Q: The target is a bacterial Imm33 domain-containing immunity protein, or possibly one domain of it: MAKKFRLKAEDIKPLATGRGACFATDMITCNGKLVGFMYREAPDGPEDSGWRFMAGLEDQDYMDDPANHDVYDVNTIANYDPSIVPLLDEPEGSVFERTPGTKNFRPVTDWAPPED

The starting design is a 93-residue minibinder: MSKRRIDKKLIEALREDYEFFLEVVPLIKEGWKYAREYEEIIEKGEEKEEIKEELKEKMQEIIDKLEELLENAPGGTELEIEQEIIRLRKILK

Modelled complex:
């Protein structure tokens, strides 16, 4: 069964175009959750922005399942959650966590993506 | 502690969707380029009719290629393709 995305094409606006690809969990695109945790790492290939987005609510089993993830244009995720837009120019190595109940993010300085 | 990393194993599992995204990117970039050039001519009130028609033809070619790609688009790219087609068609009206 194909995923049931919450936005339709007519709802997509040019909020963050030309920024390449990203990876995001289904909680954002299918389950109506805002981005709760986002980080930028080295691109995995051409046109990869390095941005990775999640709701921050995902448990280990959810995160381990490839079916719960997808590739998107960064602009698509910005349409699901426009509060990320001011952060999209932050450099590789940036990590942000949403302040609960707000549209504001705070830098996370004591976390980095684990090495593979 | 919950895993907060979309690791390389997960990224590799999504490689086909990523490769599809790479086919779409240049078309969207060119569509924005042609649209911007066209709209600047209109905003400046210039009468460059041959150039305006050439830009419209290029945008229509982008639409045709995007419609072809849309038939097999994975969900992560479907919305961007459809939105780009809608945007370019509005300019061409």
């Amino acid at each position: 069964m194909a995923k049931k995305f919450r936005l339709k094409a007519e709802d997509i606006k040019p909020l963050a175009t030309g920024r390449g690809a990203c990876f995001a969990t289904d909680m954002i695109t299918c389950n109506g959750k805002l981005v709760g945790f986002m980080y930028r790492e080295a691109p995995d290939g051409p046109e990869d922005s390095g941005w990775r987005f999640m709701a921050g609510l995902e448990d280990q089993d959810y995160m381990d399942d490839p079916a719960n993830h997808d590739v998107y244009d960064v602009n698509t995720i910005a349409n699901y959650d426009p509060s990320i837009v001011p952060l999209l120019d932050e450099p590789e190595g940036s990590v942000f966590e949403r302040t609960p109940g707000t549209k504001n993010f705070r830098p996370v300085t004591d976390w980095a993506p684990p090495e593979d | 502690m919950s895993k907060r990393r979309i690791d390389k194993k997960l990224i590799e599992a999504l490689r086909e969707d990523y490769e599809f995204f790479l086919e779409v990117v240049p078309l969207i970039k060119e569509g924005w380029k042609y649209a911007r050039e066209y709209e600047e001519i209109i905003e400046k009130g210039e009468e460059k009719e041959e150039i305006k028609e050439e830009l419209k033809e290029k945008m229509q070619e982008i639409i045709d290629k995007l419609e072809e790609l849309l038939e097999n688009a994975p969900g992560g790219t479907e919305l961007e393709i459809e939105q780009e087609i809608i945007r370019l068609r509005k300019i061409l009206k």

How does it sit on the target?

A: The structures and binding outcomes here are all predictions, with nothing measured. The binder's opening loop sets Ile6 against target Phe23, Arg52, Met54 and His69, while its basic residues pair with target acids. Helix 1 lays Leu10, Leu14, Tyr18 and Phe21 across the neighboring surface. Helix 3 reaches the target's N-terminal region through Leu79, Gln83 and Ile86.

Q: Taking that as the parent sequence, what happens with tyrosine in place of Ser2 and valine in place of Leu79?

A: Predicted affinity is lower. Tyr2 loses serine's hydrogen bond to the backbone of target Glu58. Leucine touches target Leu7, Lys8, Ala9 and Ile12, but the shorter valine reaches only Ala9. Either loss could matter.

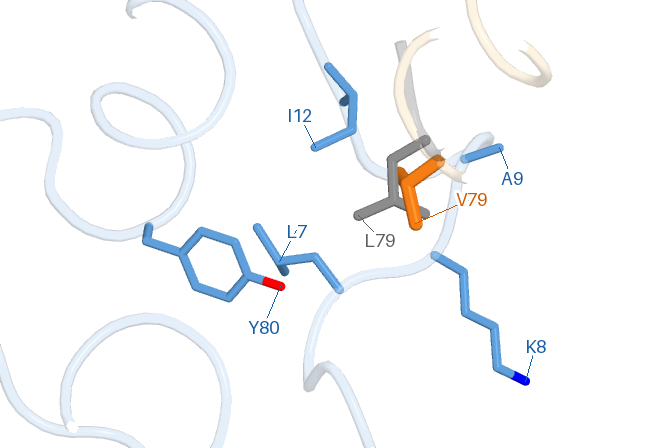
Valine (orange) in place of binder Leu79 (gray), with target Leu7, Ala9 and Ile12 (blue). In every panel, a dashed line is a polar contact in that particular model; the text follows the consensus of the predictions, so the two can differ.

Q: What about arginine in place of Ser2 and asparagine in place of Gly76?

A: This variant is a poorer predicted binder. Arg2 also gives up the bond to target Glu58. In helix 3, Asn76 gains a hydrogen bond to the target's Val71 backbone, but binder Leu79 loses target Lys8 and Ala9.

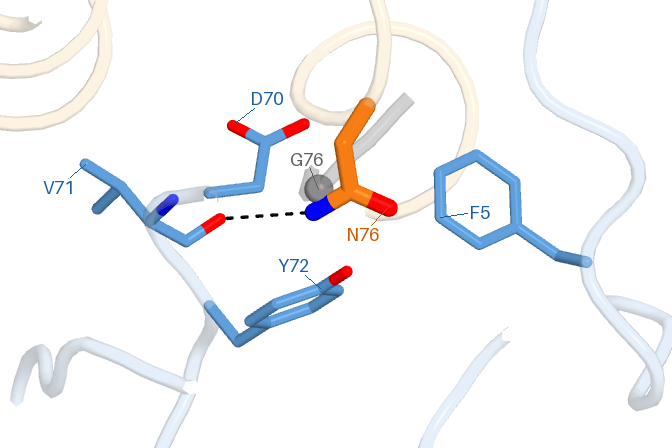
Asparagine in place of Gly76, with target Phe5, Asp70 and Val71.

Q: And valine in place of Leu10, with isoleucine in place of Leu22?

A: These helix 1 swaps are predicted to weaken binding. Val10 keeps leucine's partners, while Ile22 holds target Glu47 but loses Pro46. Both new side chains branch near the backbone, which may suit the helix less well.

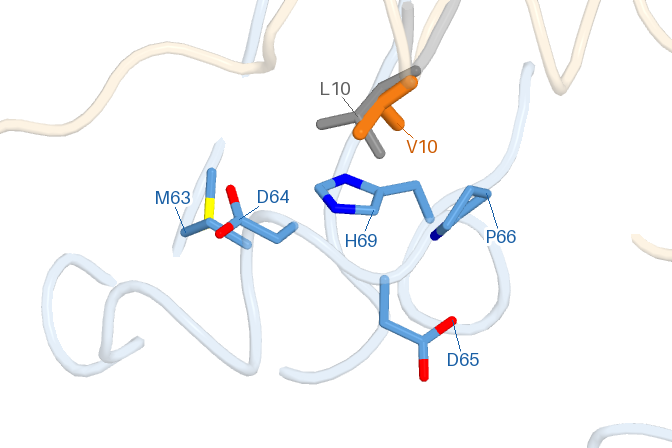
Valine in place of Leu10, with target Asp64, Pro66 and His69.

Q: How about arginine in place of Tyr18 and lysine in place of Leu79?

A: Predicted affinity is far lower, and the binder cannot be placed reliably. The parent's Tyr18 rests against target Ala21 and Val71 and hydrogen-bonds to the backbone of Gly45, Pro46 and Asp48. Flexible, charged side chains probably substitute badly for that ring, for Leu79's nonpolar packing, or for both.

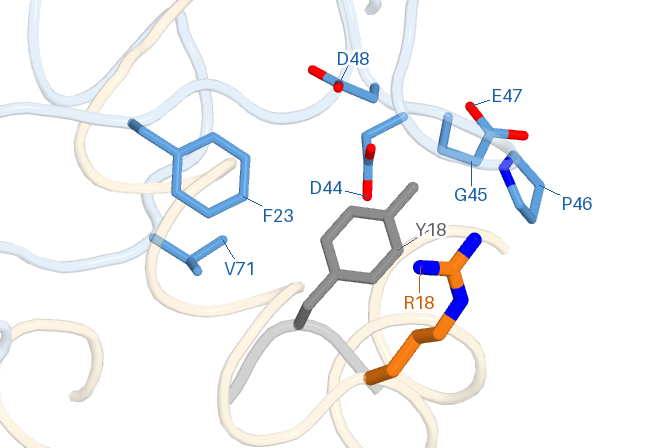
Arginine in place of Tyr18, laid onto the parent's pose, with target Pro46, Asp48 and Val71.

Q: What follows from valine in place of Ile6 and glutamine in place of the binder's Lys8?

A: The predicted effect is negative. Val6 keeps the backbone bond to target Tyr39 but no longer reaches Phe23, Met54 or His69, suggesting an underfilled pocket. Gln8 trades a backbone bond to target Asp116 for a hydrogen bond to Asp44.

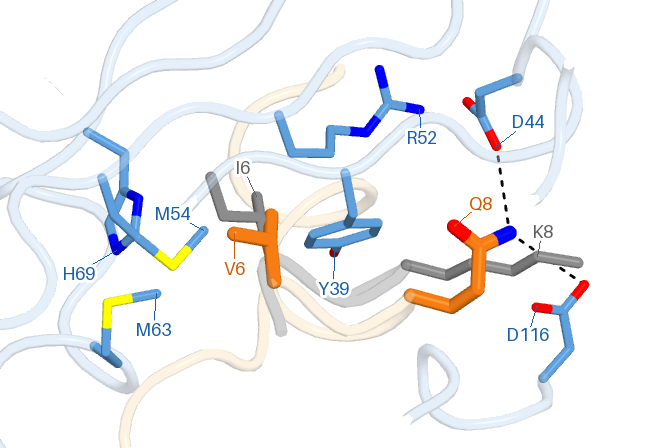
Valine in place of Ile6 and glutamine in place of Lys8, with target Tyr39, Asp44 and Met54.

Q: What of threonine in place of Asp7 and arginine in place of Trp32?

A: The pair is predicted to strengthen binding, and this becomes the parent sequence. Thr7 removes a negative charge beside target Asp116, plausibly easing repulsion. Arg32 only grazes target Thr17, where tryptophan was packed. Neither swap is seen alone, so the credit stays open.

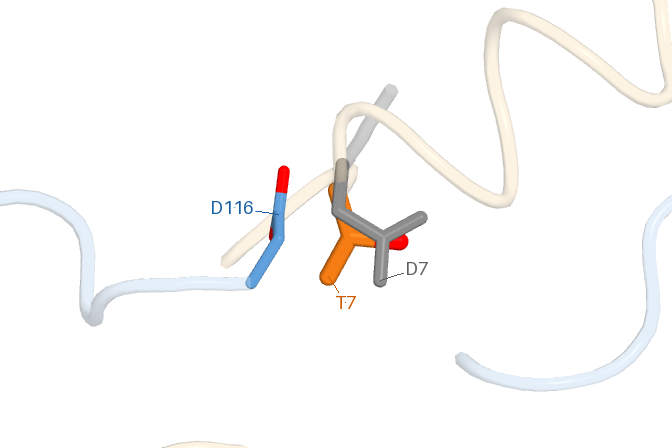
Threonine in place of Asp7, with target Asp116.

Q: On that parent, what about tyrosine in place of Lys3 and histidine in place of Lys8?

A: Predicted affinity is about the same, so the parent stays. Tyr3 still touches target Gln60 but loses the backbone bond to it. His8 keeps its hold on target Asp116 and adds a hydrogen bond to Asp44, perhaps offsetting that loss.

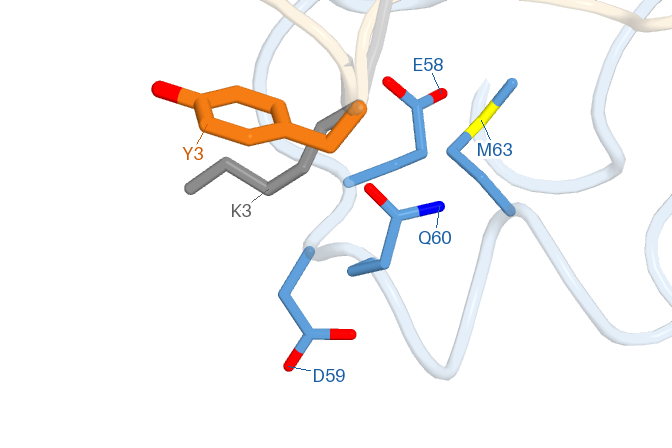
Tyrosine in place of binder Lys3, with target Asp59 and Gln60.

Q: Suppose there is leucine in place of Arg5, aspartate in place of Ile6, asparagine in place of Phe21 and phenylalanine in place of Ile86?

A: The variant is predicted to bind more weakly, and its pose shifts. Asp6 leaves isoleucine's largely nonpolar pocket, probably a poor home for a carboxylate. Leu5 abandons target Pro114 for the region around Gln60. Asn21 retains only target Val71, and Phe86 only Glu10.

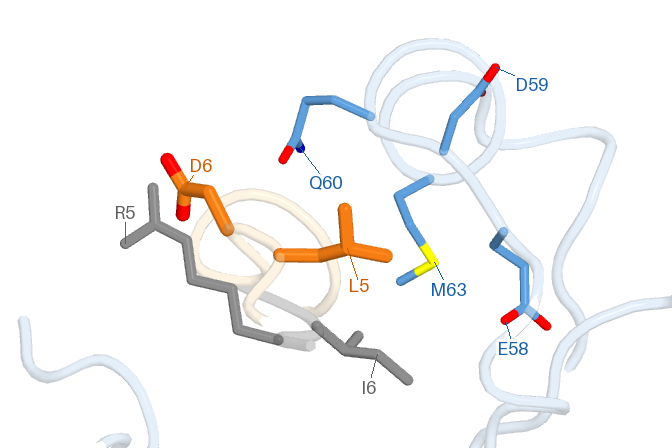
Leucine in place of Arg5 and aspartate in place of Ile6, with the old binder laid onto the new pose near target Gln60 and Met63.

Q: And phenylalanine in place of Leu10, with leucine in place of Gly76?

A: The predicted effect is strongly negative. Phe10 adds target Met63, and Leu76 presses on target Asp70 and Val71, while binder Arg15, Tyr18 and Gln83 each lose a polar interaction. The added bulk may disturb how the helices sit.

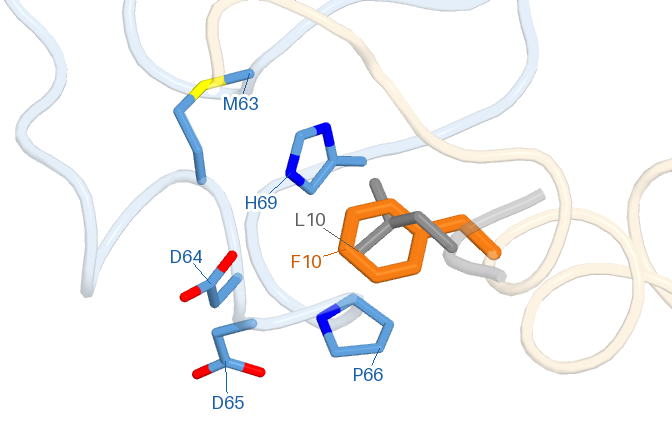
Phenylalanine in place of Leu10, with target Met63, Pro66 and His69.

Q: What does tyrosine do in place of both Arg4 and Gly76?

A: It is predicted to weaken binding. Tyr4 moves from target Phe37 toward Gln60, forfeiting arginine's salt bridge to Glu97. Tyr76 gains packing on target Phe5, Tyr72 and Thr76, but binder Tyr18 loses touch with target Gly45 and Val71.

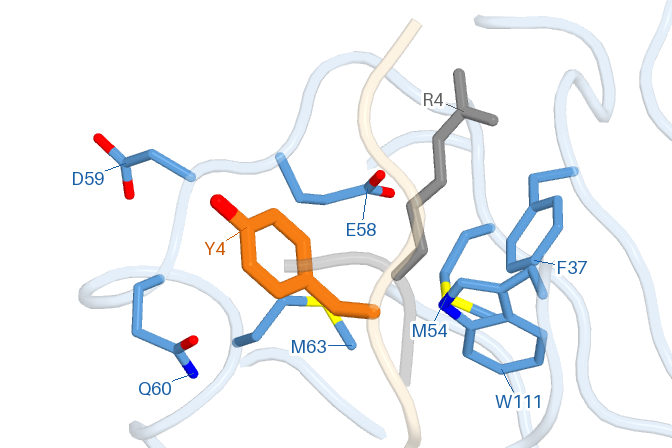
Tyrosine in place of Arg4, with target Phe37, Gln60 and Met63.

Q: How about serine in place of the binder's Lys8 and arginine in place of Lys29?

A: That gives a poorer predicted binder. Ser8 still hydrogen-bonds to target Asp116, and Arg29 preserves the salt bridge to target Glu47. Binder Arg5 loses a bond to the target's Pro114 backbone, but otherwise the contacts explain little.

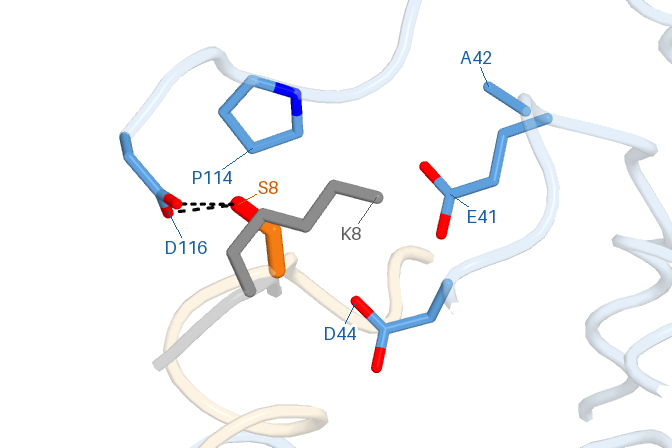
Serine in place of binder Lys8, with target Pro114 and Asp116.

Q: What about valine in place of Gly76 and leucine in place of Glu82?

A: Predicted affinity is lower. Both add packing, Val76 on target Asp70 and Tyr72, and Leu82 on Ala9. However, binder Tyr18 and Phe21 come off target Val71, so helix 3 may gain at the expense of helix 1.

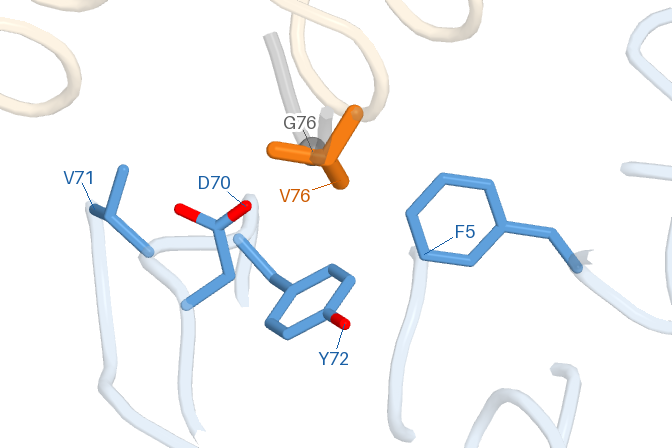
Valine in place of Gly76, with target Asp70, Val71 and Tyr72.

Q: And asparagine in place of Leu22, with valine in place of Glu82?

A: This variant is predicted to bind much more weakly. Polar Asn22 loses leucine's contact with target Pro46, and binder Tyr18 loses its bond to that proline's backbone, gaining one next door. Val82 rests on target Ala9. Nonpolar cover for the proline may matter, though the size of the drop is hard to explain.

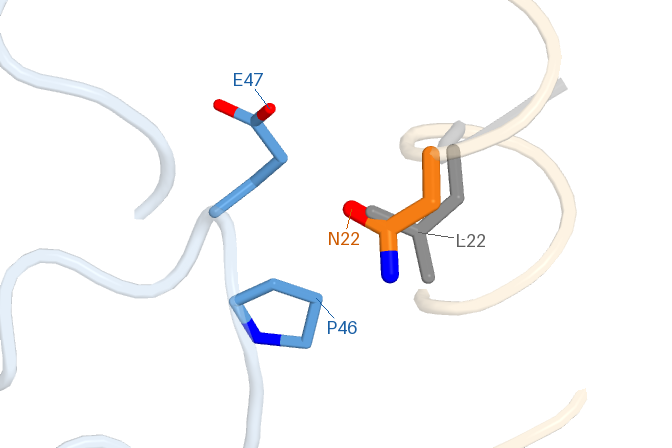
Asparagine in place of Leu22, with target Pro46 and Glu47.

Q: What happens with lysine in place of Ser2, Arg4 and Val25, plus leucine in place of Ile11?

A: The predicted effect is negative. Lys2 loses serine's hydrogen bond to target Gln60, and Lys4 loses Phe37 and Glu97 despite keeping the charge. Leu11 has the same partners as isoleucine. Lys25 forms a salt bridge with target Asp73, apparently too little compensation.

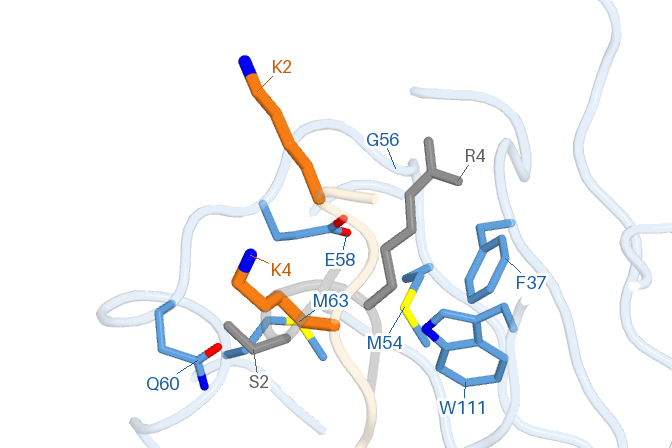
Lysine in place of Arg4 and Ser2, with target Phe37, Gln60 and Met63.

Q: How about tyrosine in place of Phe21 and isoleucine in place of Gln83?

A: Predicted affinity is higher, and both swaps enter the parent sequence. Tyr21 keeps target Ala21 and Val71 but drops Tyr72 and Asp73. Ile83 gives up a hydrogen bond to target Thr76 while staying on Ala9 and Ile12. A nonpolar side chain may suit that patch better, but the contacts do not settle the cause.

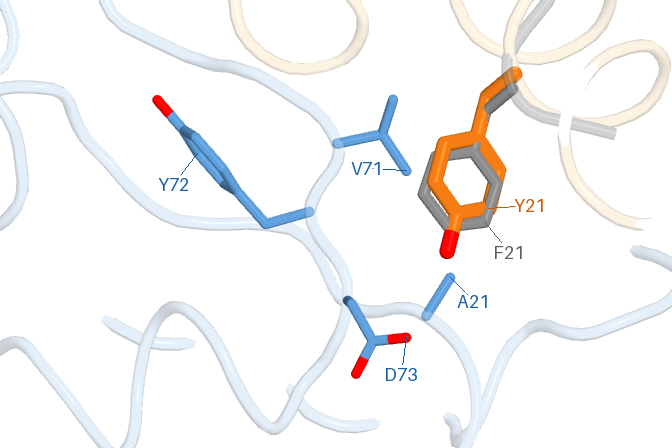
Tyrosine in place of Phe21, with target Ala21, Val71 and Asp73.

Q: What of glutamate in place of Ser2, alanine in place of Val25, arginine in place of Lys29 and tryptophan in place of Arg32?

A: Together they are predicted to weaken binding. Trp32 gains packing on target Pro14 and Thr17, and Ala25 and Arg29 both keep target Glu47. Glu2 loses the bond to target Gln60 and may be repelled by the acids nearby.

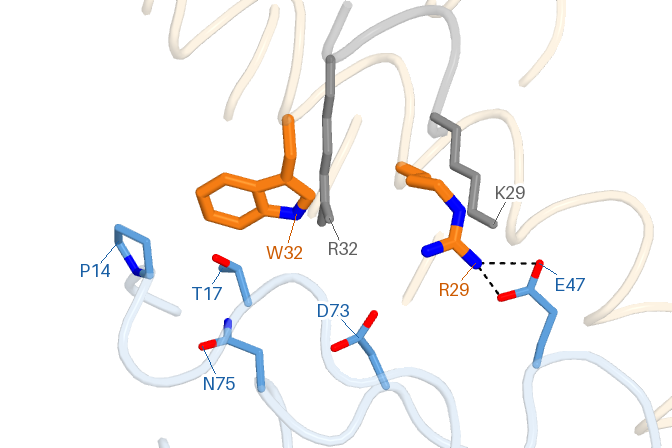
Tryptophan in place of Arg32 and arginine in place of Lys29, with target Pro14, Thr17 and Glu47.

Q: And serine in place of Gly76, tyrosine in place of Leu79, alanine in place of Ile86 and glutamate in place of Lys90?

A: This variant is predicted to bind more tightly and becomes the parent sequence. With little added bulk, Ser76 hydrogen-bonds to target Asp70 and the Val71 backbone. Tyr79 keeps target Phe5, exchanges Ala9 for Thr76 and Tyr80, and hydrogen-bonds to Tyr80 and the Leu7 backbone, which leucine's side chain cannot do. Ala86 keeps only target Glu10, and Glu90 has no lasting contact. Ser76 and Tyr79 look the likeliest contributors, though neither is isolated.

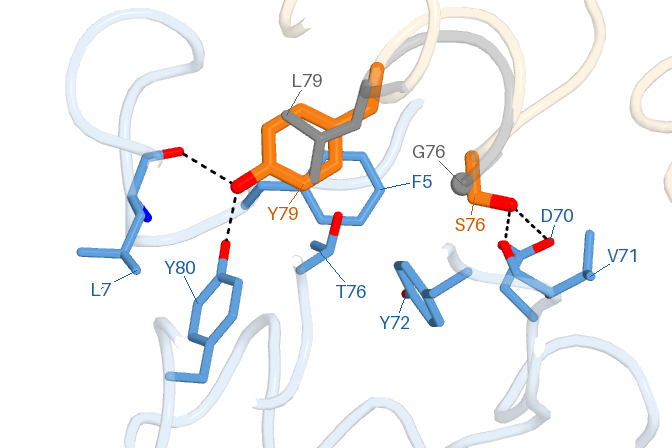
Tyrosine in place of Leu79 and serine in place of Gly76, with target Phe5, Leu7, Asp70 and Tyr80.

Q: What about isoleucine in place of Leu10, alanine in place of Asp17 and Val25, and aspartate in place of the binder's Glu47?

A: Predicted binding is essentially unchanged, so the parent stays. Ile10 and Ala25 keep the same partners, and binder position 47 still makes no stable contact. Ala17 removes a like charge near target Asp70, without net benefit in this combination.

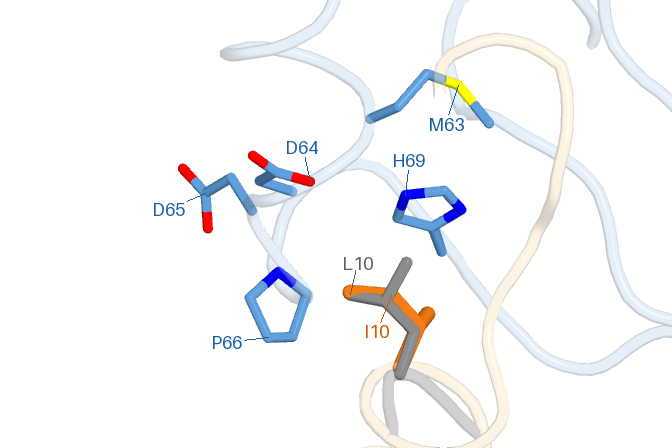
Isoleucine in place of Leu10, with target Asp64, Pro66 and His69.

Q: Which design is best overall?

A: It carries Thr7, Tyr21, Arg32, Ser76, Tyr79, Ile83, Ala86 and Glu90, and is a far better predicted binder than the start, with a confidently modelled interface: MSKRRITKKLIEALREDYEFYLEVVPLIKEGRKYAREYEEIIEKGEEKEEIKEELKEKMQEIIDKLEELLENAPGSTEYEIEIEIARLREILK

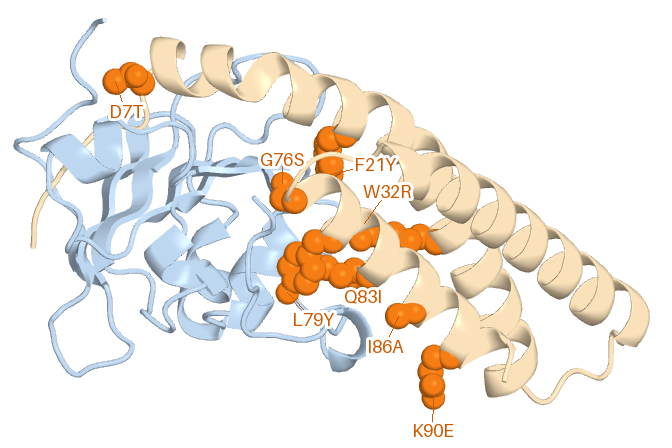
The final complex, with the target pale blue, the binder pale orange and the changed side chains as orange spheres.

Q: What does this target want from a binder?

A: The predictions favor a nonpolar center, with binder Ile6 against target Phe23 and Met54, leucine or isoleucine at position 10, Tyr18 and Tyr21 on target Val71, and Leu22 over target Pro46. In the binder's opening loop they favor Ser2, arginines at 4 and 5, and a neutral residue at 7. In helix 3 they favor small, polar serine at 76, a hydrogen-bonding aromatic at 79 and a nonpolar side chain at 83.

They disfavor shrinking or charging binder Ile6, a ring at 10, positive charges at 18 and 79, and anything tried at 76 that is larger than serine. Since every variant combines swaps, each of these preferences remains an inference.